Student: The target is the enamine deaminase RidA from Albimonas: MKRTPVNPLDWSAALPMSQGELIEGASRRLRIAGQGELWEDPDDPAGLGVGCPGDMARQLEAALSNVDAVLSAAGMARRHLVQVRLLTTDMRALLAEADAYAAWIAEAGVAPPLTLIGVAALVHPDLMVMVEAEAEA

The starting nanobody, numbered sequentially along its chain, is: QVQLVEYGGGSVQAGGYLRLSCVASGSISPLDYMGWYRQAPGKERELVASISDELKTYYADSVKGRFTISRDNAKNTVYLQMNSLKPEDTAVYYCAAVDRSGKPRKYWGQGTQVTVSS

Computed backbone of the complex, before any changes:
């Protein structure tokens, strides 16, 4: 697989992302569902538990760790990420933790396209962030 | 199995104060996050404040500067000091705690009524 950064515009030069990446010769694709600081909780109305209410830093860390776990289970690595989305109910809190994502992606030596999206709600009322991603190899 | 019991609810005039406590029993290891939620009539339950076992705190914007959460890990007890109370704080207040000693699970108290009259 060959990946070529495509950055024709000036607005993202200081950000930990490419505006686009041209991918050539990939033979495998992994789509990663939104990951969050979640577990099964049959007593919750949604059937889900969130352990760190209000703690954006710990929720983001857990979400990124879960992305790594899904990659590993598929025989892939963080360096194979080609698209990342951060979905949040609290953009101010997420932006205060932006360095955590930057450090996490920099460890893999890649800068895939990144989107940060504010949403009205996530699947659990205590869930503040989910990470959706795609990988190719 | 963890059980949570809330204490300290009641009626107070606007500008007053109350202190809630929640005692957790049945845990064989330290609880992770503990917190307070509230539910006003006709509204969804909302997080008011939370505190980790390492004493990291969170407050909803609506209570920041007026409410203080604290905990005593030796007693498995979480507190909510509510100052400068407003009629909008009227709700049933619920304690919650997270146990991660085995399969992760969240526990809820039965709730305590707080009424703030103008």

Tutor: All the structures and binding outcomes here come from computation, not measurement.

Student: The first step mutates the binder with D32I and R105D. Would dropping this pair mean missing a better binder?

Tutor: No, predicted binding declines sharply. D32 in CDR1 forms a salt bridge with target R58, which isoleucine cannot make, and R105 in CDR3 grazes target W39. The variant has no reliable pose, so neither the lost bridge nor the charge reversal can be singled out.

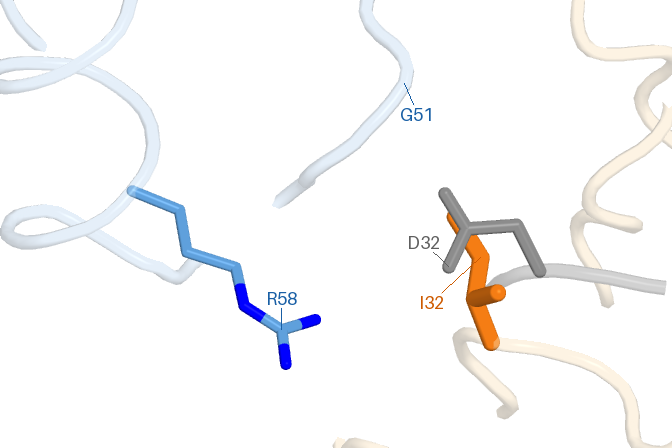
D32I near target G51 and R58, with the old side chain gray, the new one orange and target residues blue. In every panel, a dashed line is a polar contact in that particular model; the text follows the consensus of the predictions, so the two can differ.

Student: Do S50G and P104I lose or gain affinity?

Tutor: They lose a great deal of predicted affinity. S50 in CDR2 rests on target P53 and hydrogen-bonds to its backbone, while P104 in CDR3 lies against target W39. Glycine removes the hydroxyl and isoleucine frees a constrained backbone. Either might matter, but no dependable complex emerges.

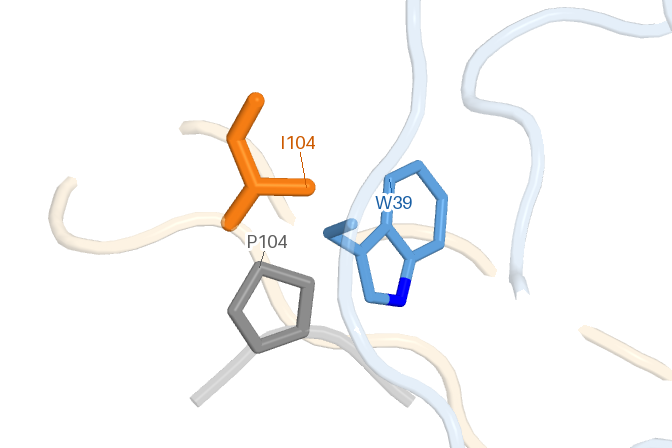
P104I beside target W39.

Student: Do G102D and K106R, both in CDR3, weaken or strengthen the grip?

Tutor: They weaken it in the model. R106 keeps lysine's salt bridge to target D126 and adds a hydrogen bond to the target's V50 backbone. D102 brushes target W39, where glycine had no stable contact. However, binder V98 leaves W39 and binder R100 loses its bridge to target E37, suggesting a disturbed loop.

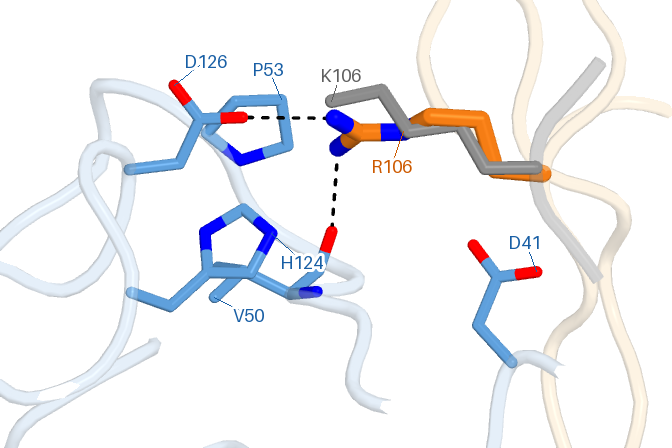
K106R with target V50, H124 and D126.

Student: Y33W with Y58K: gain, loss or wash?

Tutor: A large predicted loss, with no trustworthy pose. Y33 in CDR1 lies against target C52, P53, D55 and R58, and hydrogen-bonds to D55. Binder Y58 in CDR2 covers target G54. Tryptophan is bulkier and lacks the hydroxyl, and lysine has no flat ring, so both contacts may suffer.

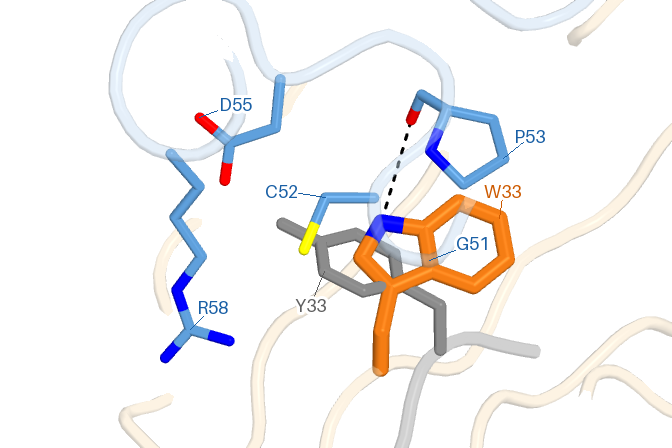
Y33W among target C52, P53, D55 and R58.

Student: Does S50G with R100Q retain, exceed or fall short of the working design's binding?

Tutor: It falls far short in the prediction. Glycine gives up serine's hold on target P53, and Q100 reduces the salt bridge with target E37 to a hydrogen bond. Binder Y33 and K56 also lose contacts with target D55. A new bridge from binder D53 to target R58 apparently cannot compensate.

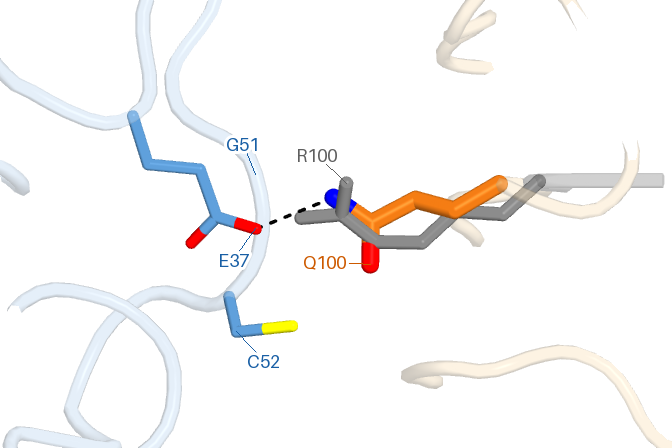
R100Q near target E37, G51 and C52, with the old binder laid onto the new pose.

Student: What do S50W and K103Y do to binding?

Tutor: They are predicted to impair it severely. K103 in CDR3 only skims target E40, whereas S50 sits right against target P53, where tryptophan may be too large. Without a credible pose, that remains an inference.

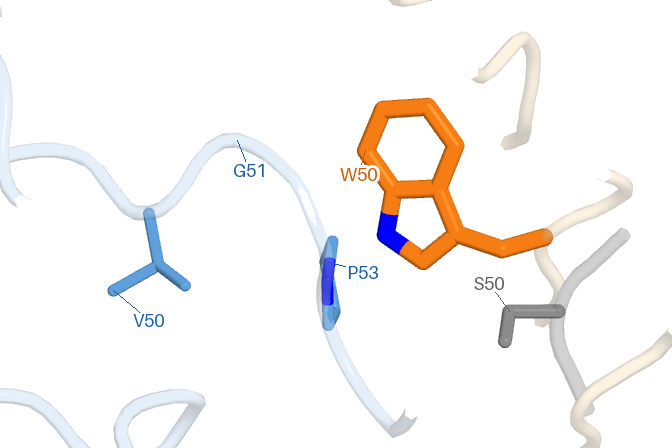
S50W beside target V50, G51 and P53.

Student: Would I miss a better binder by leaving out L31F with R100L?

Tutor: No, expected binding declines. Neither residue at CDR1 position 31 makes a lasting target contact. L100 trades the bridge to target E37 for packing on target G51. Meanwhile, binder D32 loses its bridge to target R58, and V98 comes off target W39. The two mutations' shares are unclear.

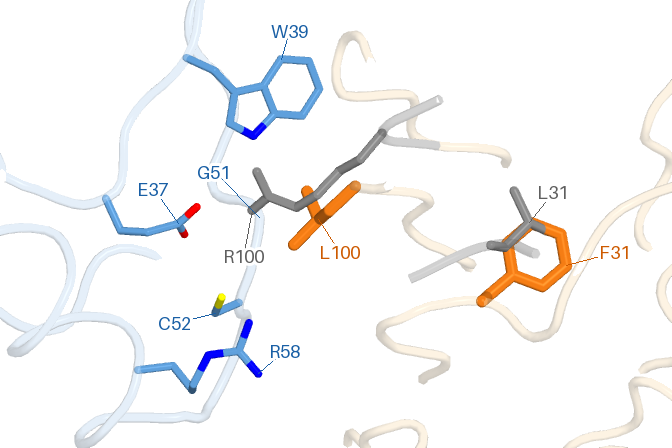
R100L and L31F with target E37, W39, G51 and R58.

Student: Is affinity gained or lost with K56Q and K103H?

Tutor: It is lost, by the prediction. K56 in CDR2 leans on target D55 and pairs with its charge, but neutral glutamine hardly reaches it. H103 skims target E40 just as lysine does, so the missing salt bridge is the likelier cause.

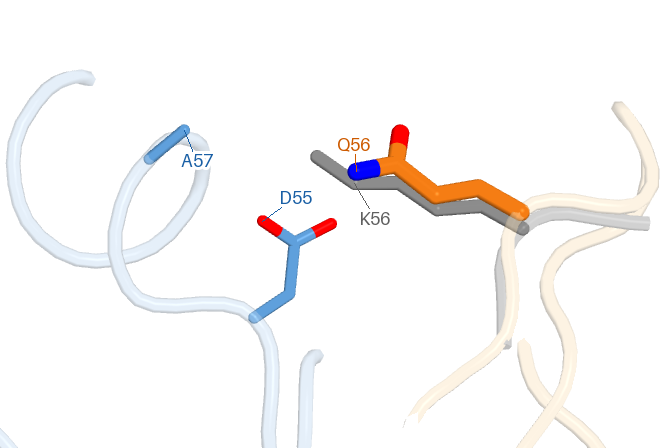
K56Q near target D55 and A57.

Student: Do Y33R and S50A tighten or loosen the grip?

Tutor: They loosen the modelled grip greatly, leaving no convincing pose. Both positions contact target P53. Arginine removes the ring lying on that proline and brings positive charge near target R58, while alanine cannot make serine's hydrogen bond.

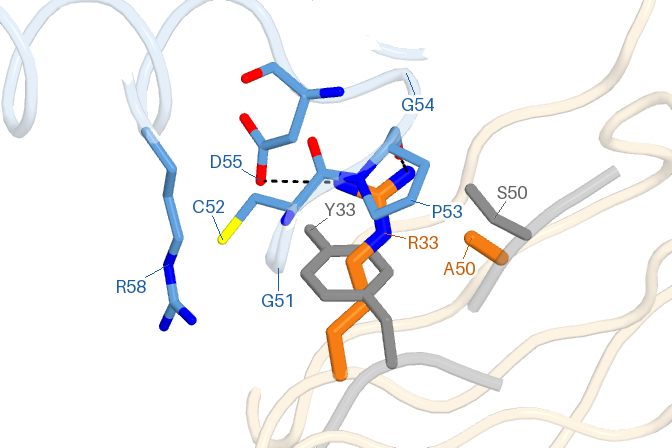
Y33R and S50A around target P53, D55 and R58.

Student: R100V and R105V: gain, loss or wash?

Tutor: A heavy predicted loss. The bridge to target E37 and the light touch on target W39 both come from long, positive side chains. Two short valines may suit this acidic region poorly, though the pose is too uncertain to tell. The starting sequence remains the working design.

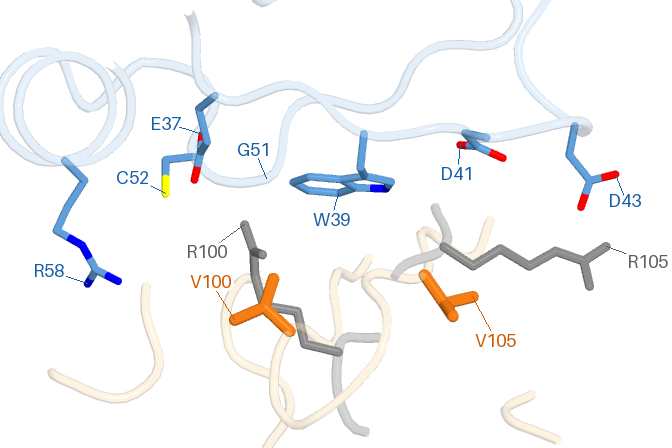
R100V and R105V with target E37, W39, D41 and D43.

Student: Does R105K with K106R match, exceed or fall short of it?

Tutor: It exceeds it in predicted binding and becomes the working design. K105 still grazes target W39. R106 keeps the bridge to target D126 and hydrogen-bonds to target H124 and the V50 backbone, as arginine's broad charged tip allows. Binder Y58 also gains packing and a hydrogen bond with target D55. Since K106R fared worse alongside G102D, its partner seems to matter.

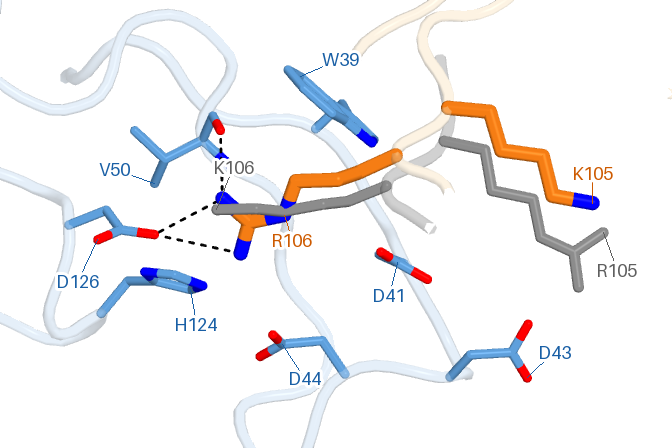
K106R and R105K with target W39, V50, H124 and D126.

Student: How do Y58F and P104Y affect binding?

Tutor: They enhance predicted binding, and both carry forward. Proline contacts only target W39, but Y104 spreads across target W39, D41, G49 and V50 and hydrogen-bonds to the V50 backbone. That broader fit plausibly drives the gain. F58 still covers target G54 and D55, without the hydrogen bond. Binder R100 settles onto target W39 and G51, while D32 and Y33 let go of target R58.

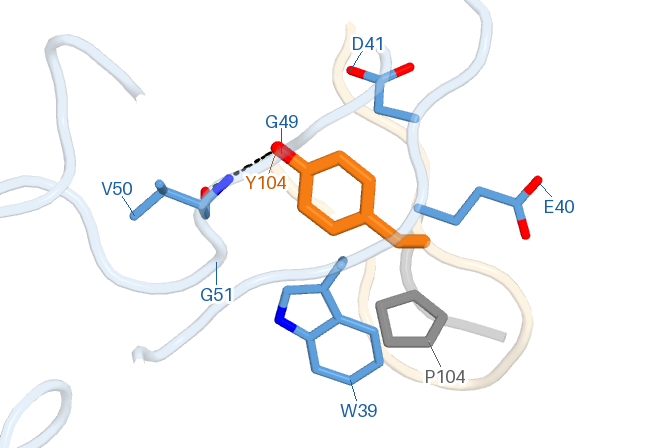
P104Y against target W39, D41, G49 and V50.

Student: If I set aside R100T with Y104I, do I miss a better binder?

Tutor: No, computed binding declines. I104 touches the same target residues as tyrosine but lacks its hydrogen bond to V50. T100 keeps target W39 yet loses E37 and G51. New packing by binder Y33 on target G51 and by V98 on target P53 seems insufficient to offset this.

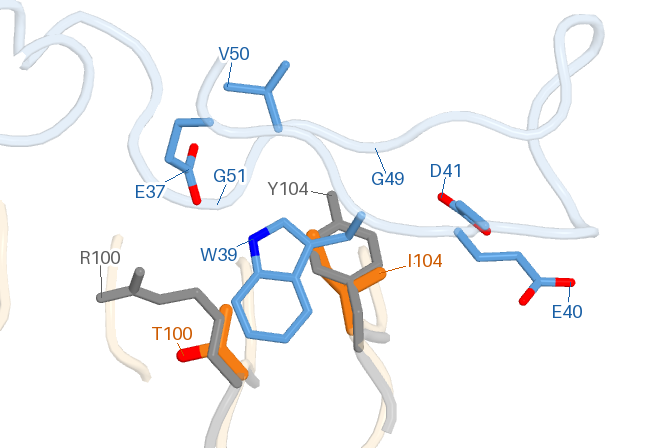
Y104I and R100T with target E37, W39, V50 and G51.

Student: Do V98N and R100L lose or gain affinity?

Tutor: They gain predicted affinity, giving a new working design. Valine simply rests on target G51, whereas asparagine's amide hydrogen-bonds to the target backbone at V50 and G51. L100 keeps the packing on target W39 and G51 without the E37 bridge. Binder S50 also gains packing on target P53, and Y104 on G51. R100L earlier accompanied a loss, so its value may depend on neighbours such as N98 and Y104.

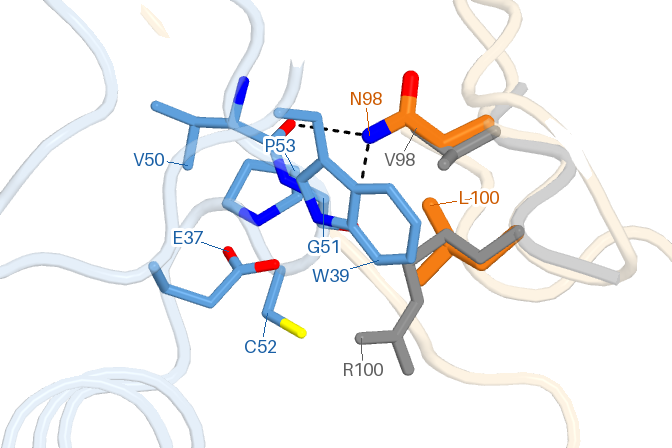
R100L and V98N with target E37, W39, V50 and G51.

Student: Is the grip weaker or stronger with Y33K and R106N?

Tutor: Much weaker, as modelled, with no reliable pose. Lysine removes the ring lying on target C52, P53 and D55, and short, neutral asparagine cannot form a salt bridge with target D126. Either could be responsible.

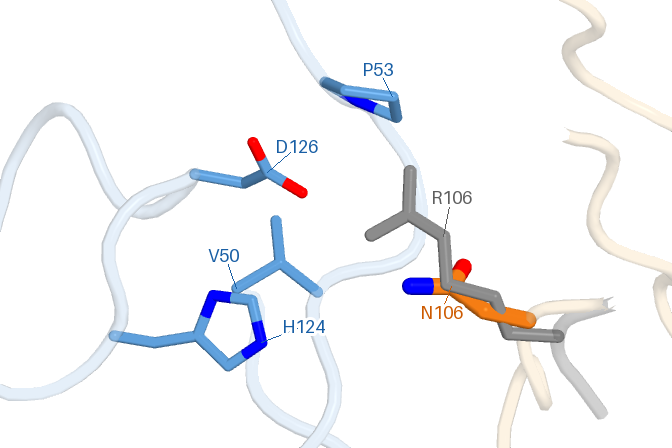
R106N near target H124 and D126, with the variant laid onto the earlier design's pose.

Student: Gain, loss or wash for F58M and Y104L?

Tutor: A large computed loss. F58 covers target G54 and D55, while Y104 spans target W39, D41 and G49 through G51. The replacements are hydrophobic, but neither is flat, and leucine lacks the hydroxyl. Shape may matter here, although no dependable pose shows how.

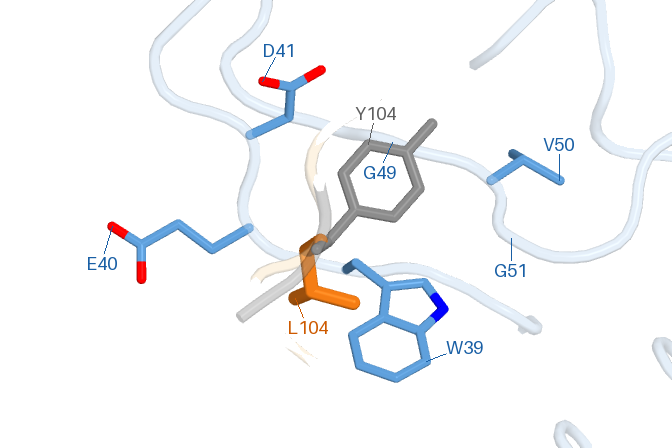
Y104L near target W39, D41 and V50, with the variant laid onto the earlier design's pose.

Student: Does L100F with Y104K retain, exceed or fall short of the working design's binding?

Tutor: It is predicted to fall far short. Both new side chains contact only target W39. Position 100 loses target G51, and position 104 loses its broad packing and its hydrogen bond to target V50. Binder R106 picks up a bond to that backbone, apparently too little in return.

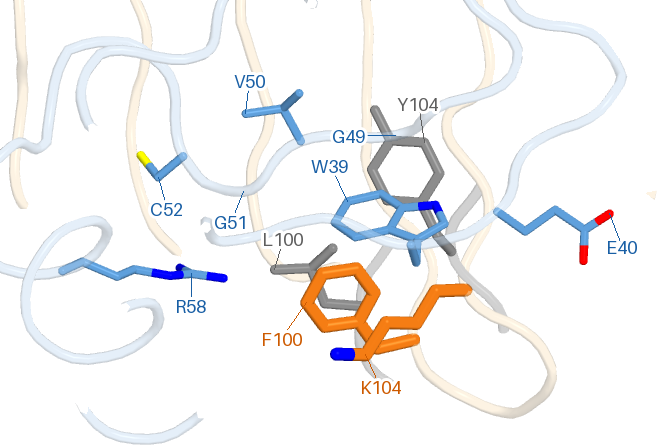
Y104K and L100F with target W39, G49, V50 and G51.

Student: What do F58Y and N98K do to binding?

Tutor: They impair predicted binding badly. K98 bridges to target E37 and lies on target W39 and G51, but forfeits asparagine's backbone hydrogen bonds. Y58 touches only target G54. Binder K56 gains packing on target D55, yet Y104 loses its bond to target V50, K105 loses a bridge to target D43, and R106 switches from target D126 to D41. Tyrosine served at 58 in earlier working designs, so I suspect the lysine more.

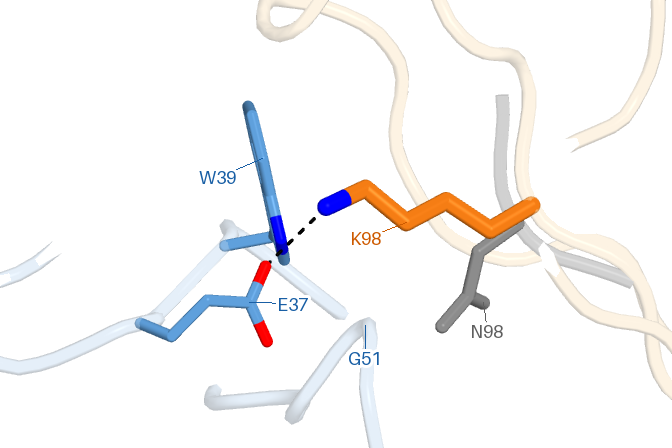
N98K with target E37, W39 and G51, with the old binder laid onto the new pose.

Student: Which design is best overall?

Tutor: The one carrying Y58F, V98N, R100L, P104Y, R105K and K106R. It has a confidently modelled interface and is predicted to bind far better than the start: QVQLVEYGGGSVQAGGYLRLSCVASGSISPLDYMGWYRQAPGKERELVASISDELKTFYADSVKGRFTISRDNAKNTVYLQMNSLKPEDTAVYYCAANDLSGKYKRYWGQGTQVTVSS

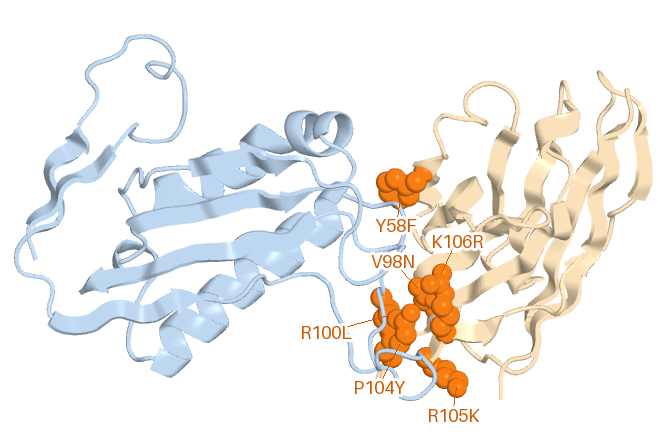
The whole final complex, with the target pale blue, the binder pale orange and side chains that differ from the start as orange spheres.

Student: What does this target want from a binder?

Tutor: The predictions favor close coverage of the target's loop from G49 to D55 and the nearby W39. In CDR3, that means tyrosine at 104 for broad packing and a backbone hydrogen bond, asparagine at 98 for further backbone bonds, and, in their company, leucine at 100. Around target P53, they favor binder Y33, a small hydroxyl-bearing S50 and framework L47, with an aromatic ring at 58 over target G54 and D55.

Positive side chains suit the surrounding acids: binder K56 pairs with target D55, K105 with D43, and R106 with D126, which framework Y37 also hydrogen-bonds. The starting bridges to target E37 and R58 appear dispensable.

The predictions argue against replacing Y33 or S50, putting nonaromatic residues at 58 or, once tyrosine is there, at 104, placing lysine at 98, and removing positive charge from 56, 105 or 106. Since every step pairs two mutations, each of these preferences is an inference.